Researcher: Which surface does this antibody Fv cover on its target, a transcription factor zinc-finger domain-containing protein from Micromonosporaceae?
Target, possibly a single domain: MNDSEKFACTSCGQDWQTWYRVRGGGRLFLLCPECDAVWLPGDDRTGPPKHHLGALFGPQPKFFNAWALIEECPAPPAD
Starting binder: VH: QVQLQESGPGLVKPSETLSLTCAVSGHSISSPSYYGWIRQPPGRGLEWIGSISHSGITATNPSLKSRATISVDTSKNQFSLKLNSVTAADTAVYYCARSRGLRNFFAYWGQGTLVTVSS VL: DIQLTQSPSFLSASVGDRVTIICRASQGISYYLAWYQQKPGKAPKLLIYAADSLQSGVPSRFSGSGSGTEFTLTISSLQPEDFATYYCQQVRSLPFTFGQGTKVEIK

Here is the predicted structure of the unmutated complex.
């Protein structure tokens, strides 16, 4: 488990930054499951998020739900 | 902690309007999320009535034939349901619910309130 | 409208059993499915979202799988507190719809 590497969401403070990817082998990103805040590769995870999940998919129909398009994954190997 | 609480009359006469309010606490309703109303007739299954986003975009179940109106009041941190022209078939426990973020998977629910439609 | 049909509608099982509930959608819904547990007199509780993702605070004996038109909720070792009715819900297309429910009794 990667519990020792948890970082809180700096936007809402209500959950942890957790690793996700787009289903089918997309690149990894960090996401707060409570507020949809996103940190992409290269972002400072201790700073405010620069992205939000819904916006990563461009214009979408009303009630769009990006959560069915992504999956949680293990933390990548440490760099 | 996020909490939702339904309020409104428990008894409504046929042909009148059912009005319910959901008070949201522990979270700002203006944050990105979806809010829903779901009902359950006694001893029966769940029916989605409709949803509203934090920005006021709404959808309702066509099975209710445009009788349902959902609205949000961000200044009171509340959202509401009106269901017009009720009949005995509208007798149910009414739940309000909220998703985590923009996902329409309802993680937070009120305790539910029984509304009986009877003369 | 997308119809969801659950199988079985009713089951009885012993503590420790592996329990499997199936939800079938009338058309493809990708991963846009949730599972809820409802105990008598209580609001539904979200167990699984996006077909296979465990909601925070839900015991790991619950799992979900499937995509498209067939989905499975599994309880790996049934506990006395798992007596409840289980519902699937699709959120792919409006109107959002629920399955008819599966009542699980503990012997």

Modeller: Mainly the target's loop from Lys62 to Asn65, helical Trp67 and Ala68, acidic Glu34 and Asp36, and Arg23. Binder residues are marked HC (heavy chain) or LC (light chain), and numbering is sequential along each chain. All structures and outcomes here are computed, and none has been measured.

Researcher: Each round builds on the template, the best design so far. Do HC R98S, HC R103W and LC Y31H hurt or help binding?

Modeller: They are predicted to hurt. In the template, HC Arg98 forms a salt bridge with target Glu34, HC Arg103 lies against Trp67, and LC Tyr31 against Arg23 and Ala68. Serine cannot supply that charge, but the variant's placement is too uncertain to assign blame.

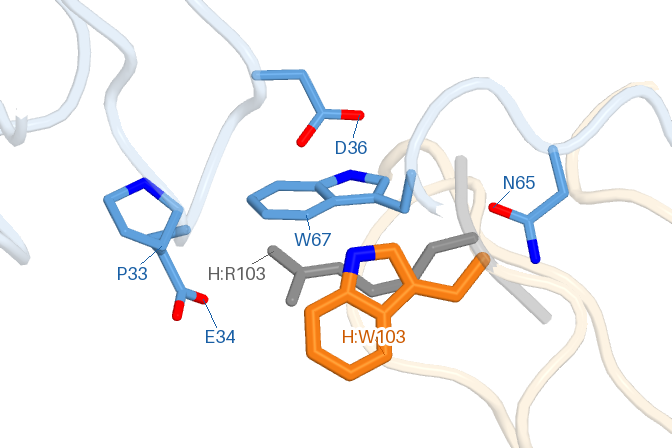
HC R103W near target Pro33, Asn65 and Trp67, with the old side chain gray, the new one orange and target residues blue. In every panel, a dashed line is a polar contact in that particular model; the text follows the consensus of the predictions, so the two can differ.

Researcher: What do HC R100S, LC D52H and LC F96I do to binding?

Modeller: They weaken predicted binding sharply. HC Arg100 pairs with target Asp15 and Glu34, LC Asp52 pairs with Arg23, and LC Phe96 grazes Phe63. Removing complementary charges is a plausible cause, though the variant has no reliable pose.

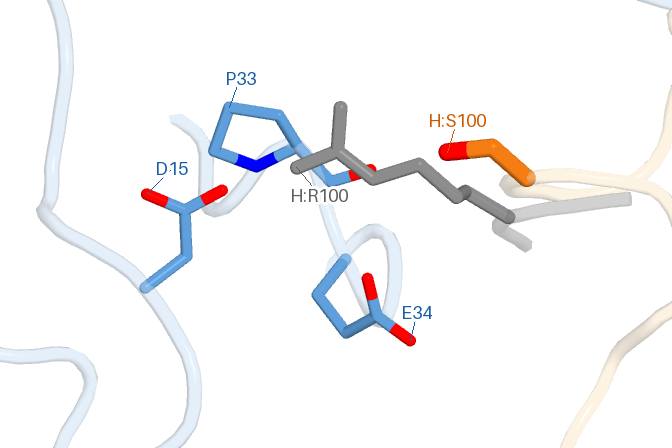
HC R100S, laid onto the template's pose, with target Asp15, Pro33 and Glu34.

Researcher: Are HC S33K, HC I57S and HC S99G likely to strengthen binding?

Modeller: Yes, likely, and they enter the template. In CDR-H1, HC Lys33 hydrogen-bonds to the target's Glu34 backbone, where serine had no steady contact. HC Ser57 gives up isoleucine's contact with Lys62, and position 99 stays off the target. HC Tyr34 also gains packing against Phe64. The credit cannot be divided.

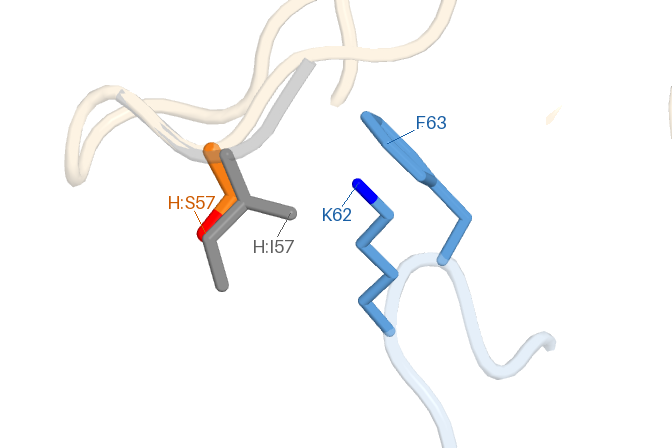
HC I57S beside target Lys62 and Phe63.

Researcher: Would HC P32N and LC Y49S hurt how this binder sticks?

Modeller: Yes, they're predicted to hurt badly. The framework residue LC Tyr49 rests against target Trp67, which serine fails to reach, and HC Asn32 loses proline's faint touch on His52. The missing ring may matter, as may the loop stiffness proline provides.

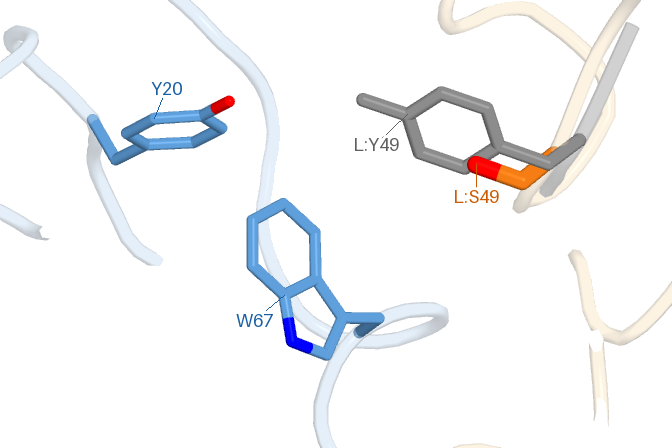
LC Y49S with target Tyr20 and Trp67.

Researcher: Do HC G26T, HC Y34V and HC N104I hurt or help?

Modeller: They hurt greatly in the prediction. HC Tyr34 and HC Asn104 hydrogen-bond to the target backbone at Phe64 and Phe63, respectively. Valine and isoleucine touch Phe63 but lose those bonds, while HC position 26 makes no contact either way. This suggests the loop needs polar partners as well as hydrophobic ones.

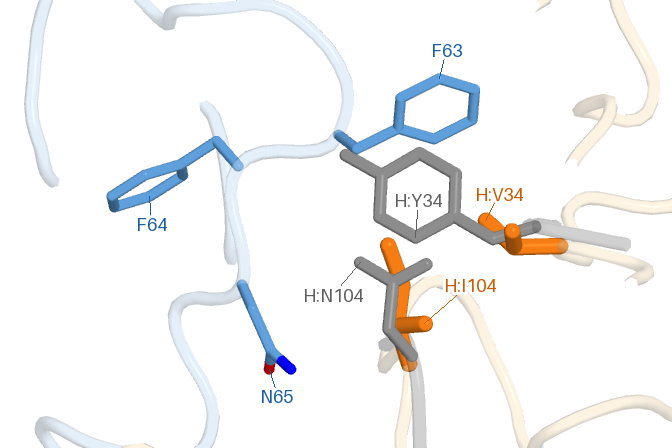
HC Y34V and HC N104I with target Phe63, Phe64 and Asn65.

Researcher: What does HC L102F do to binding?

Modeller: It weakens predicted binding. Both residues at this CDR-H3 position meet target His52 and bond to Asp36 through their backbone. The contacts don't explain the loss; perhaps the rigid ring fits less comfortably.

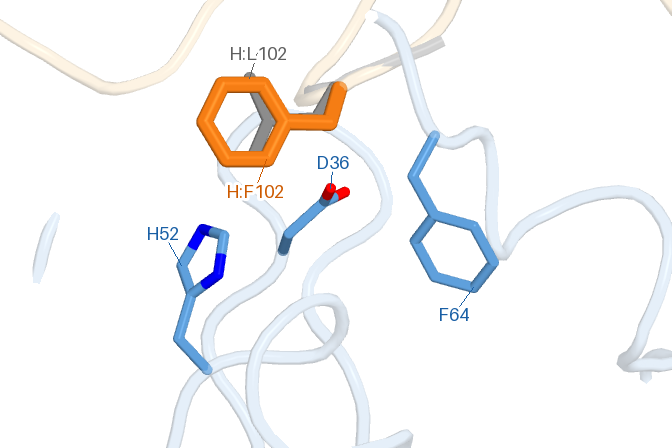
HC L102F with target Asp36, His52 and Phe64.

Researcher: Is HC S31Q likely to strengthen binding?

Modeller: No, it's probably neutral, so the template stays. Neither side chain at this CDR-H1 position holds a steady contact with the target.

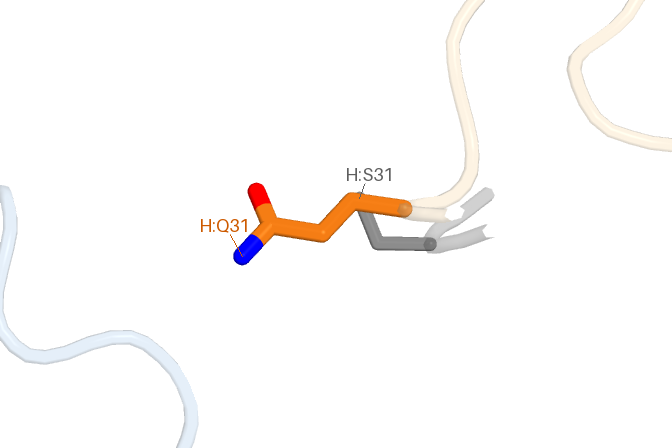
HC S31Q, with no target residue close enough to draw.

Researcher: Would LC Y32N, LC Y49W and LC S53Y hurt binding?

Modeller: Yes, they're predicted to. LC Tyr53 gains contacts with target Tyr20, Trp67 and Glu71, and LC Trp49 still meets Trp67. However, LC Asn32 only brushes Asn65 and Ala68, which tyrosine covers while bonding to the Asn65 backbone. The new contacts apparently fail to offset the losses.

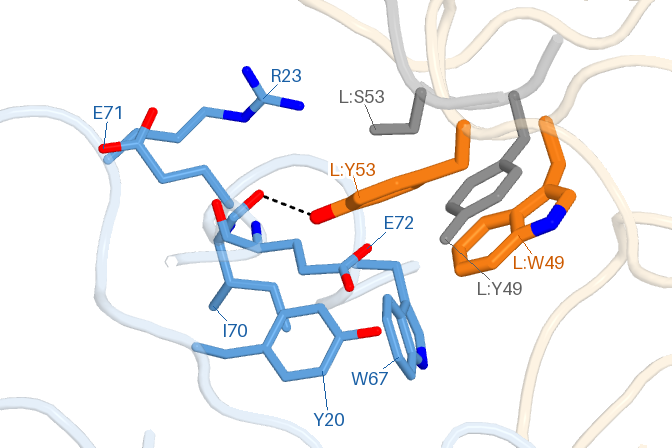
LC S53Y and LC Y49W with target Tyr20, Trp67 and Glu71.

Researcher: Do HC R103K and HC Y108R hurt or help?

Modeller: They are expected to hurt considerably. HC Lys103 keeps arginine's contacts with target Pro33 and Trp67. HC Arg108 swaps tyrosine's hydrogen bond and packing at Glu34 for a salt bridge. That hardly explains such a drop, although positive charges may be crowding around Glu34.

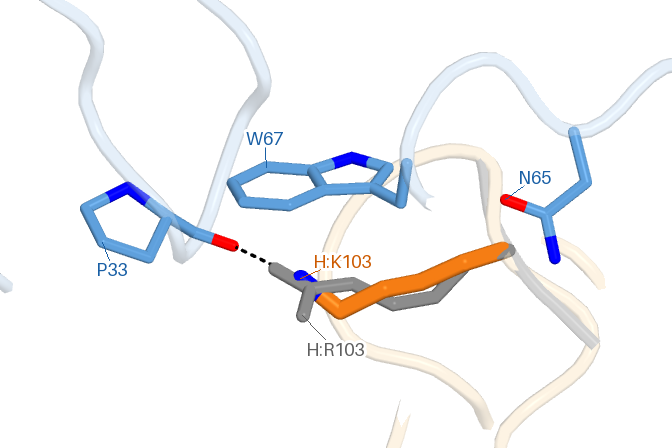
HC R103K with target Pro33, Asn65 and Trp67.

Researcher: What do HC Y34M, HC L102S and LC Y49W do?

Modeller: They weaken predicted binding severely, and the variant cannot be placed with confidence. Methionine lacks the hydroxyl HC Tyr34 offers the target's Phe64 backbone, serine shrinks the side chain facing His52, and tryptophan enlarges the one facing Trp67. Any could contribute.

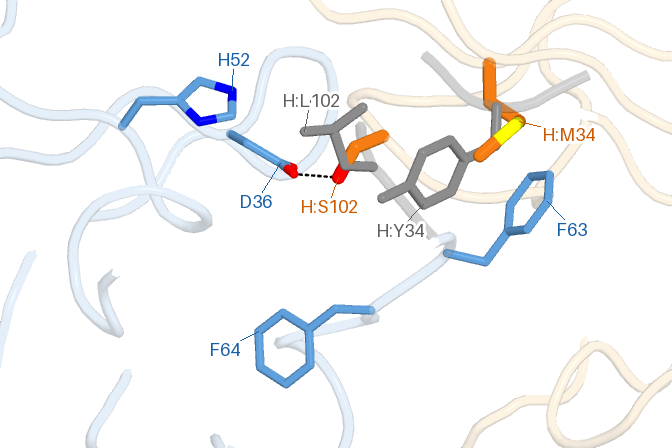
HC L102S and HC Y34M with target Asp36, His52, Phe63 and Phe64.

Researcher: Is HC S51A likely to strengthen binding?

Modeller: Yes, likely, and it joins the template. Serine and alanine at this CDR-H2 position both sit against target Phe63. Dropping the hydroxyl presumably suits that nonpolar ring, even though HC Lys33 loses its bond to the Glu34 backbone.

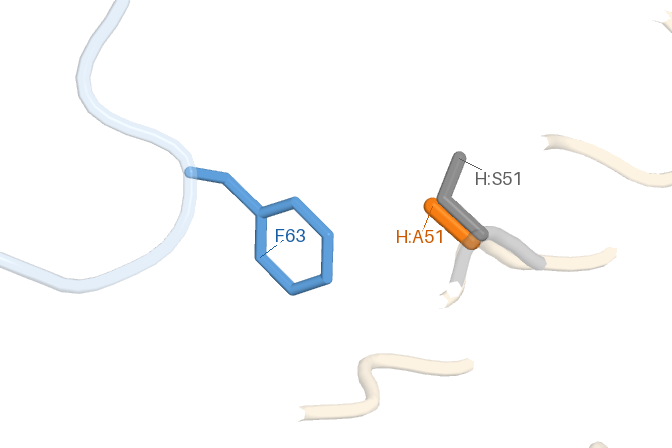
HC S51A beside target Phe63.

Researcher: Would HC Y108L, LC A50Y and LC S53A hurt binding?

Modeller: Yes, heavily, according to the prediction. Leucine cannot make HC Tyr108's hydrogen bond to target Glu34. Tyrosine might crowd the spot where LC Ala50's backbone bonds to Arg23, a residue LC Ser53 only skims. Without a dependable pose, these remain guesses.

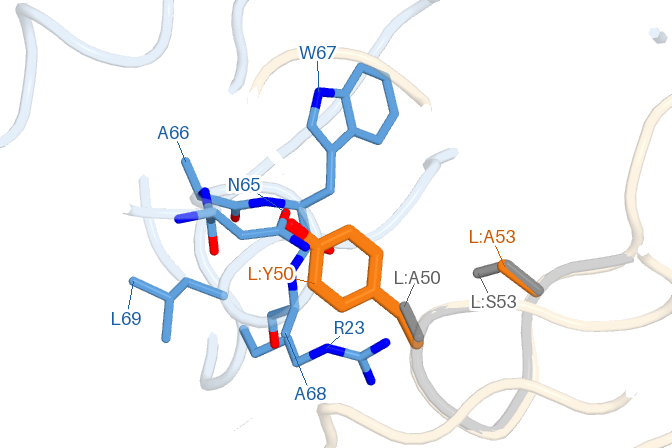
LC A50Y and LC S53A, laid onto the template's pose, with target Arg23, Trp67 and Ala68.

Researcher: Does HC F105I hurt or help?

Modeller: It hurts in the model. HC Phe105 in CDR-H3 leans on target Trp67, whereas isoleucine makes no lasting contact, and hydrogen bonds along Phe63 to Asn65 rearrange. The aromatic ring seems the better partner for tryptophan.

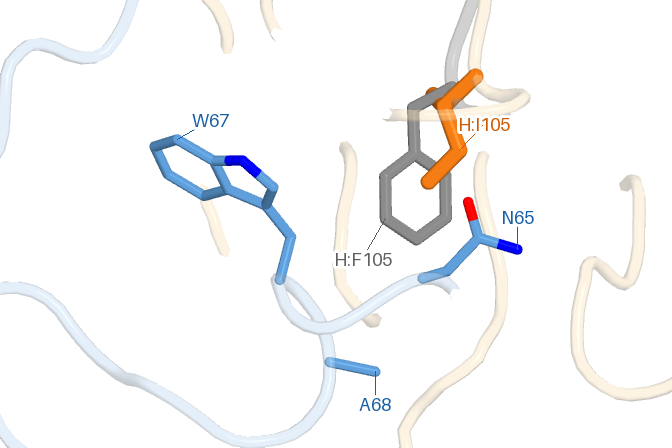
HC F105I with target Asn65, Trp67 and Ala68.

Researcher: What do HC S55D and HC R103S do to binding?

Modeller: They strengthen predicted binding and are carried forward. HC position 55 stays off the target. HC Ser103 keeps contact with Trp67 but gives up arginine's bonds to Pro33 and Asp36. Meanwhile HC Arg100 moves from Asp15 and Pro33 to Trp67, and HC Lys33 gains a salt bridge with Glu34. The smaller residue may permit this rearrangement, but neither mutation is tested alone.

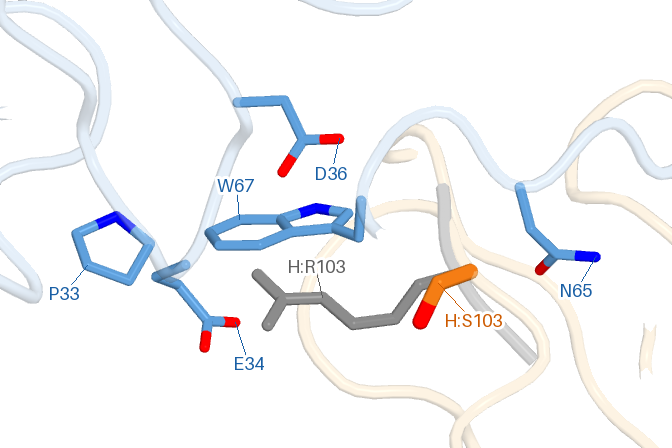
HC R103S with target Pro33, Glu34, Asp36 and Trp67.

Researcher: Are HC R100G and LC Y32P likely to strengthen binding?

Modeller: No, they probably weaken it. HC Gly100 scarcely reaches target Trp67, where arginine rests. LC Tyr32 spans Phe64, Asn65, Ala68 and Leu69, while proline retains only Ala68. Both losses of coverage could matter.

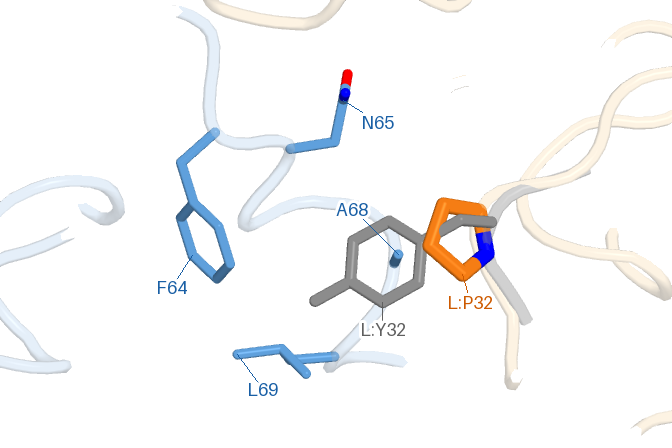
LC Y32P with target Phe64, Asn65, Ala68 and Leu69.

Researcher: Would HC R100W hurt binding?

Modeller: Yes, it's predicted to. Tryptophan keeps the contact with target Trp67 and adds Pro33, but HC Asn104 and LC Val91 lose their backbone bonds to Asn65. Bulk alone doesn't seem to replace arginine, whose charge may suit the nearby acidic patch.

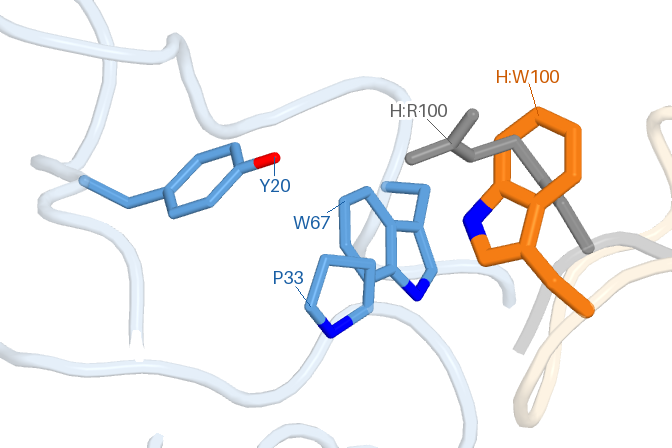
HC R100W with target Tyr20, Pro33 and Trp67.

Researcher: Do HC A51S, HC N104S and LC F96W hurt or help?

Modeller: Neither, by the prediction, so the template stands. HC Ser104 loses asparagine's hydrogen bonds to target Phe63 and Asn65. HC Ser51 and LC Trp96 still meet Phe63, and HC Tyr34 regains Phe64. Gains and losses may cancel.

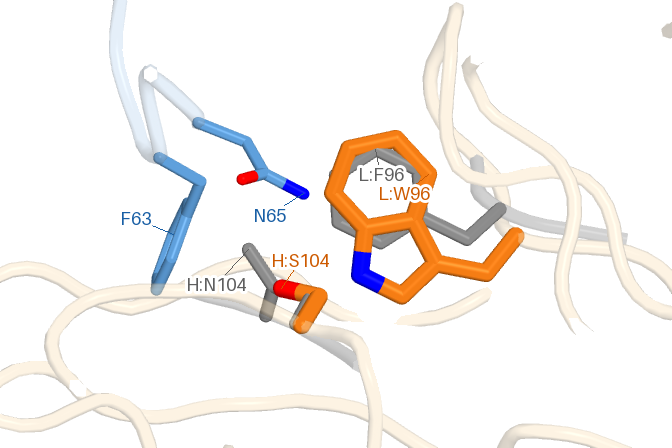
HC N104S and LC F96W with target Phe63 and Asn65.

Researcher: What does LC Y31K do to binding?

Modeller: Nothing notable; predicted binding holds steady and the template is unchanged. Lysine in CDR-L1 keeps tyrosine's contact with target Arg23 but loses Ala68. It also brings like charges together, which this spot apparently tolerates.

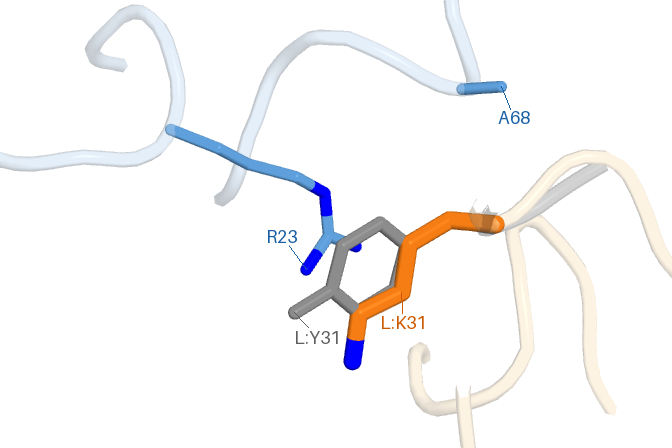
LC Y31K with target Arg23 and Ala68.

Researcher: Which design comes out best?

Modeller: The one carrying HC S33K, S51A, S55D, I57S, S99G and R103S, with LC unchanged. It is predicted to bind far better than the start, with a confidently modelled interface.
Its sequence: VH: QVQLQESGPGLVKPSETLSLTCAVSGHSISSPKYYGWIRQPPGRGLEWIGAISHDGSTATNPSLKSRATISVDTSKNQFSLKLNSVTAADTAVYYCARGRGLSNFFAYWGQGTLVTVSS VL: DIQLTQSPSFLSASVGDRVTIICRASQGISYYLAWYQQKPGKAPKLLIYAADSLQSGVPSRFSGSGSGTEFTLTISSLQPEDFATYYCQQVRSLPFTFGQGTKVEIK

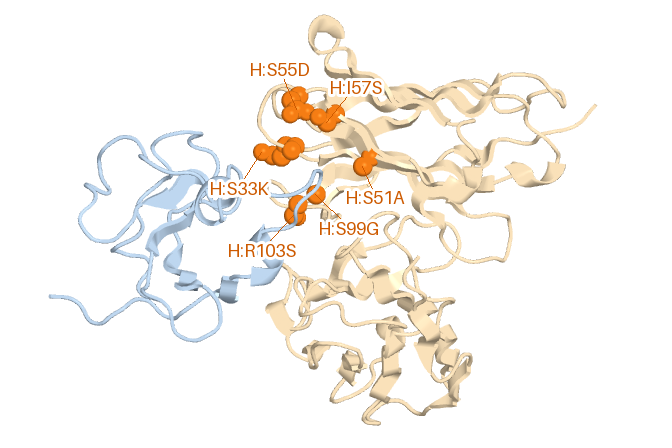
The final complex, with the target pale blue, the binder pale orange and side chains that differ from the start as orange spheres.

Researcher: So what does this target want from a binder?

Modeller: The predictions favor nonpolar surfaces around target Phe63, from HC Ala51, HC Ala59 and LC Phe96, with HC Tyr34 adding a hydrogen bond to the neighboring backbone. Around Trp67 and Ala68 they favor aromatic rings at HC Phe105, LC Tyr32 and LC Tyr49, alongside HC Arg100 and a small HC Ser103. Target Glu34 pairs with positive HC Lys33 and HC Arg98, and Arg23 with negative LC Asp52. HC Asn104 bonds to Phe63 and Asn65, though serine is tolerated alongside other changes.

The clearest things to avoid, each from a single mutation, are aromatic replacements for HC Arg100 or HC Leu102 and isoleucine in place of HC Phe105. Combined mutations also caution against stripping the interface tyrosines or the charged partners of Glu34 and Arg23. An extra contact or salt bridge does not by itself mean better predicted binding.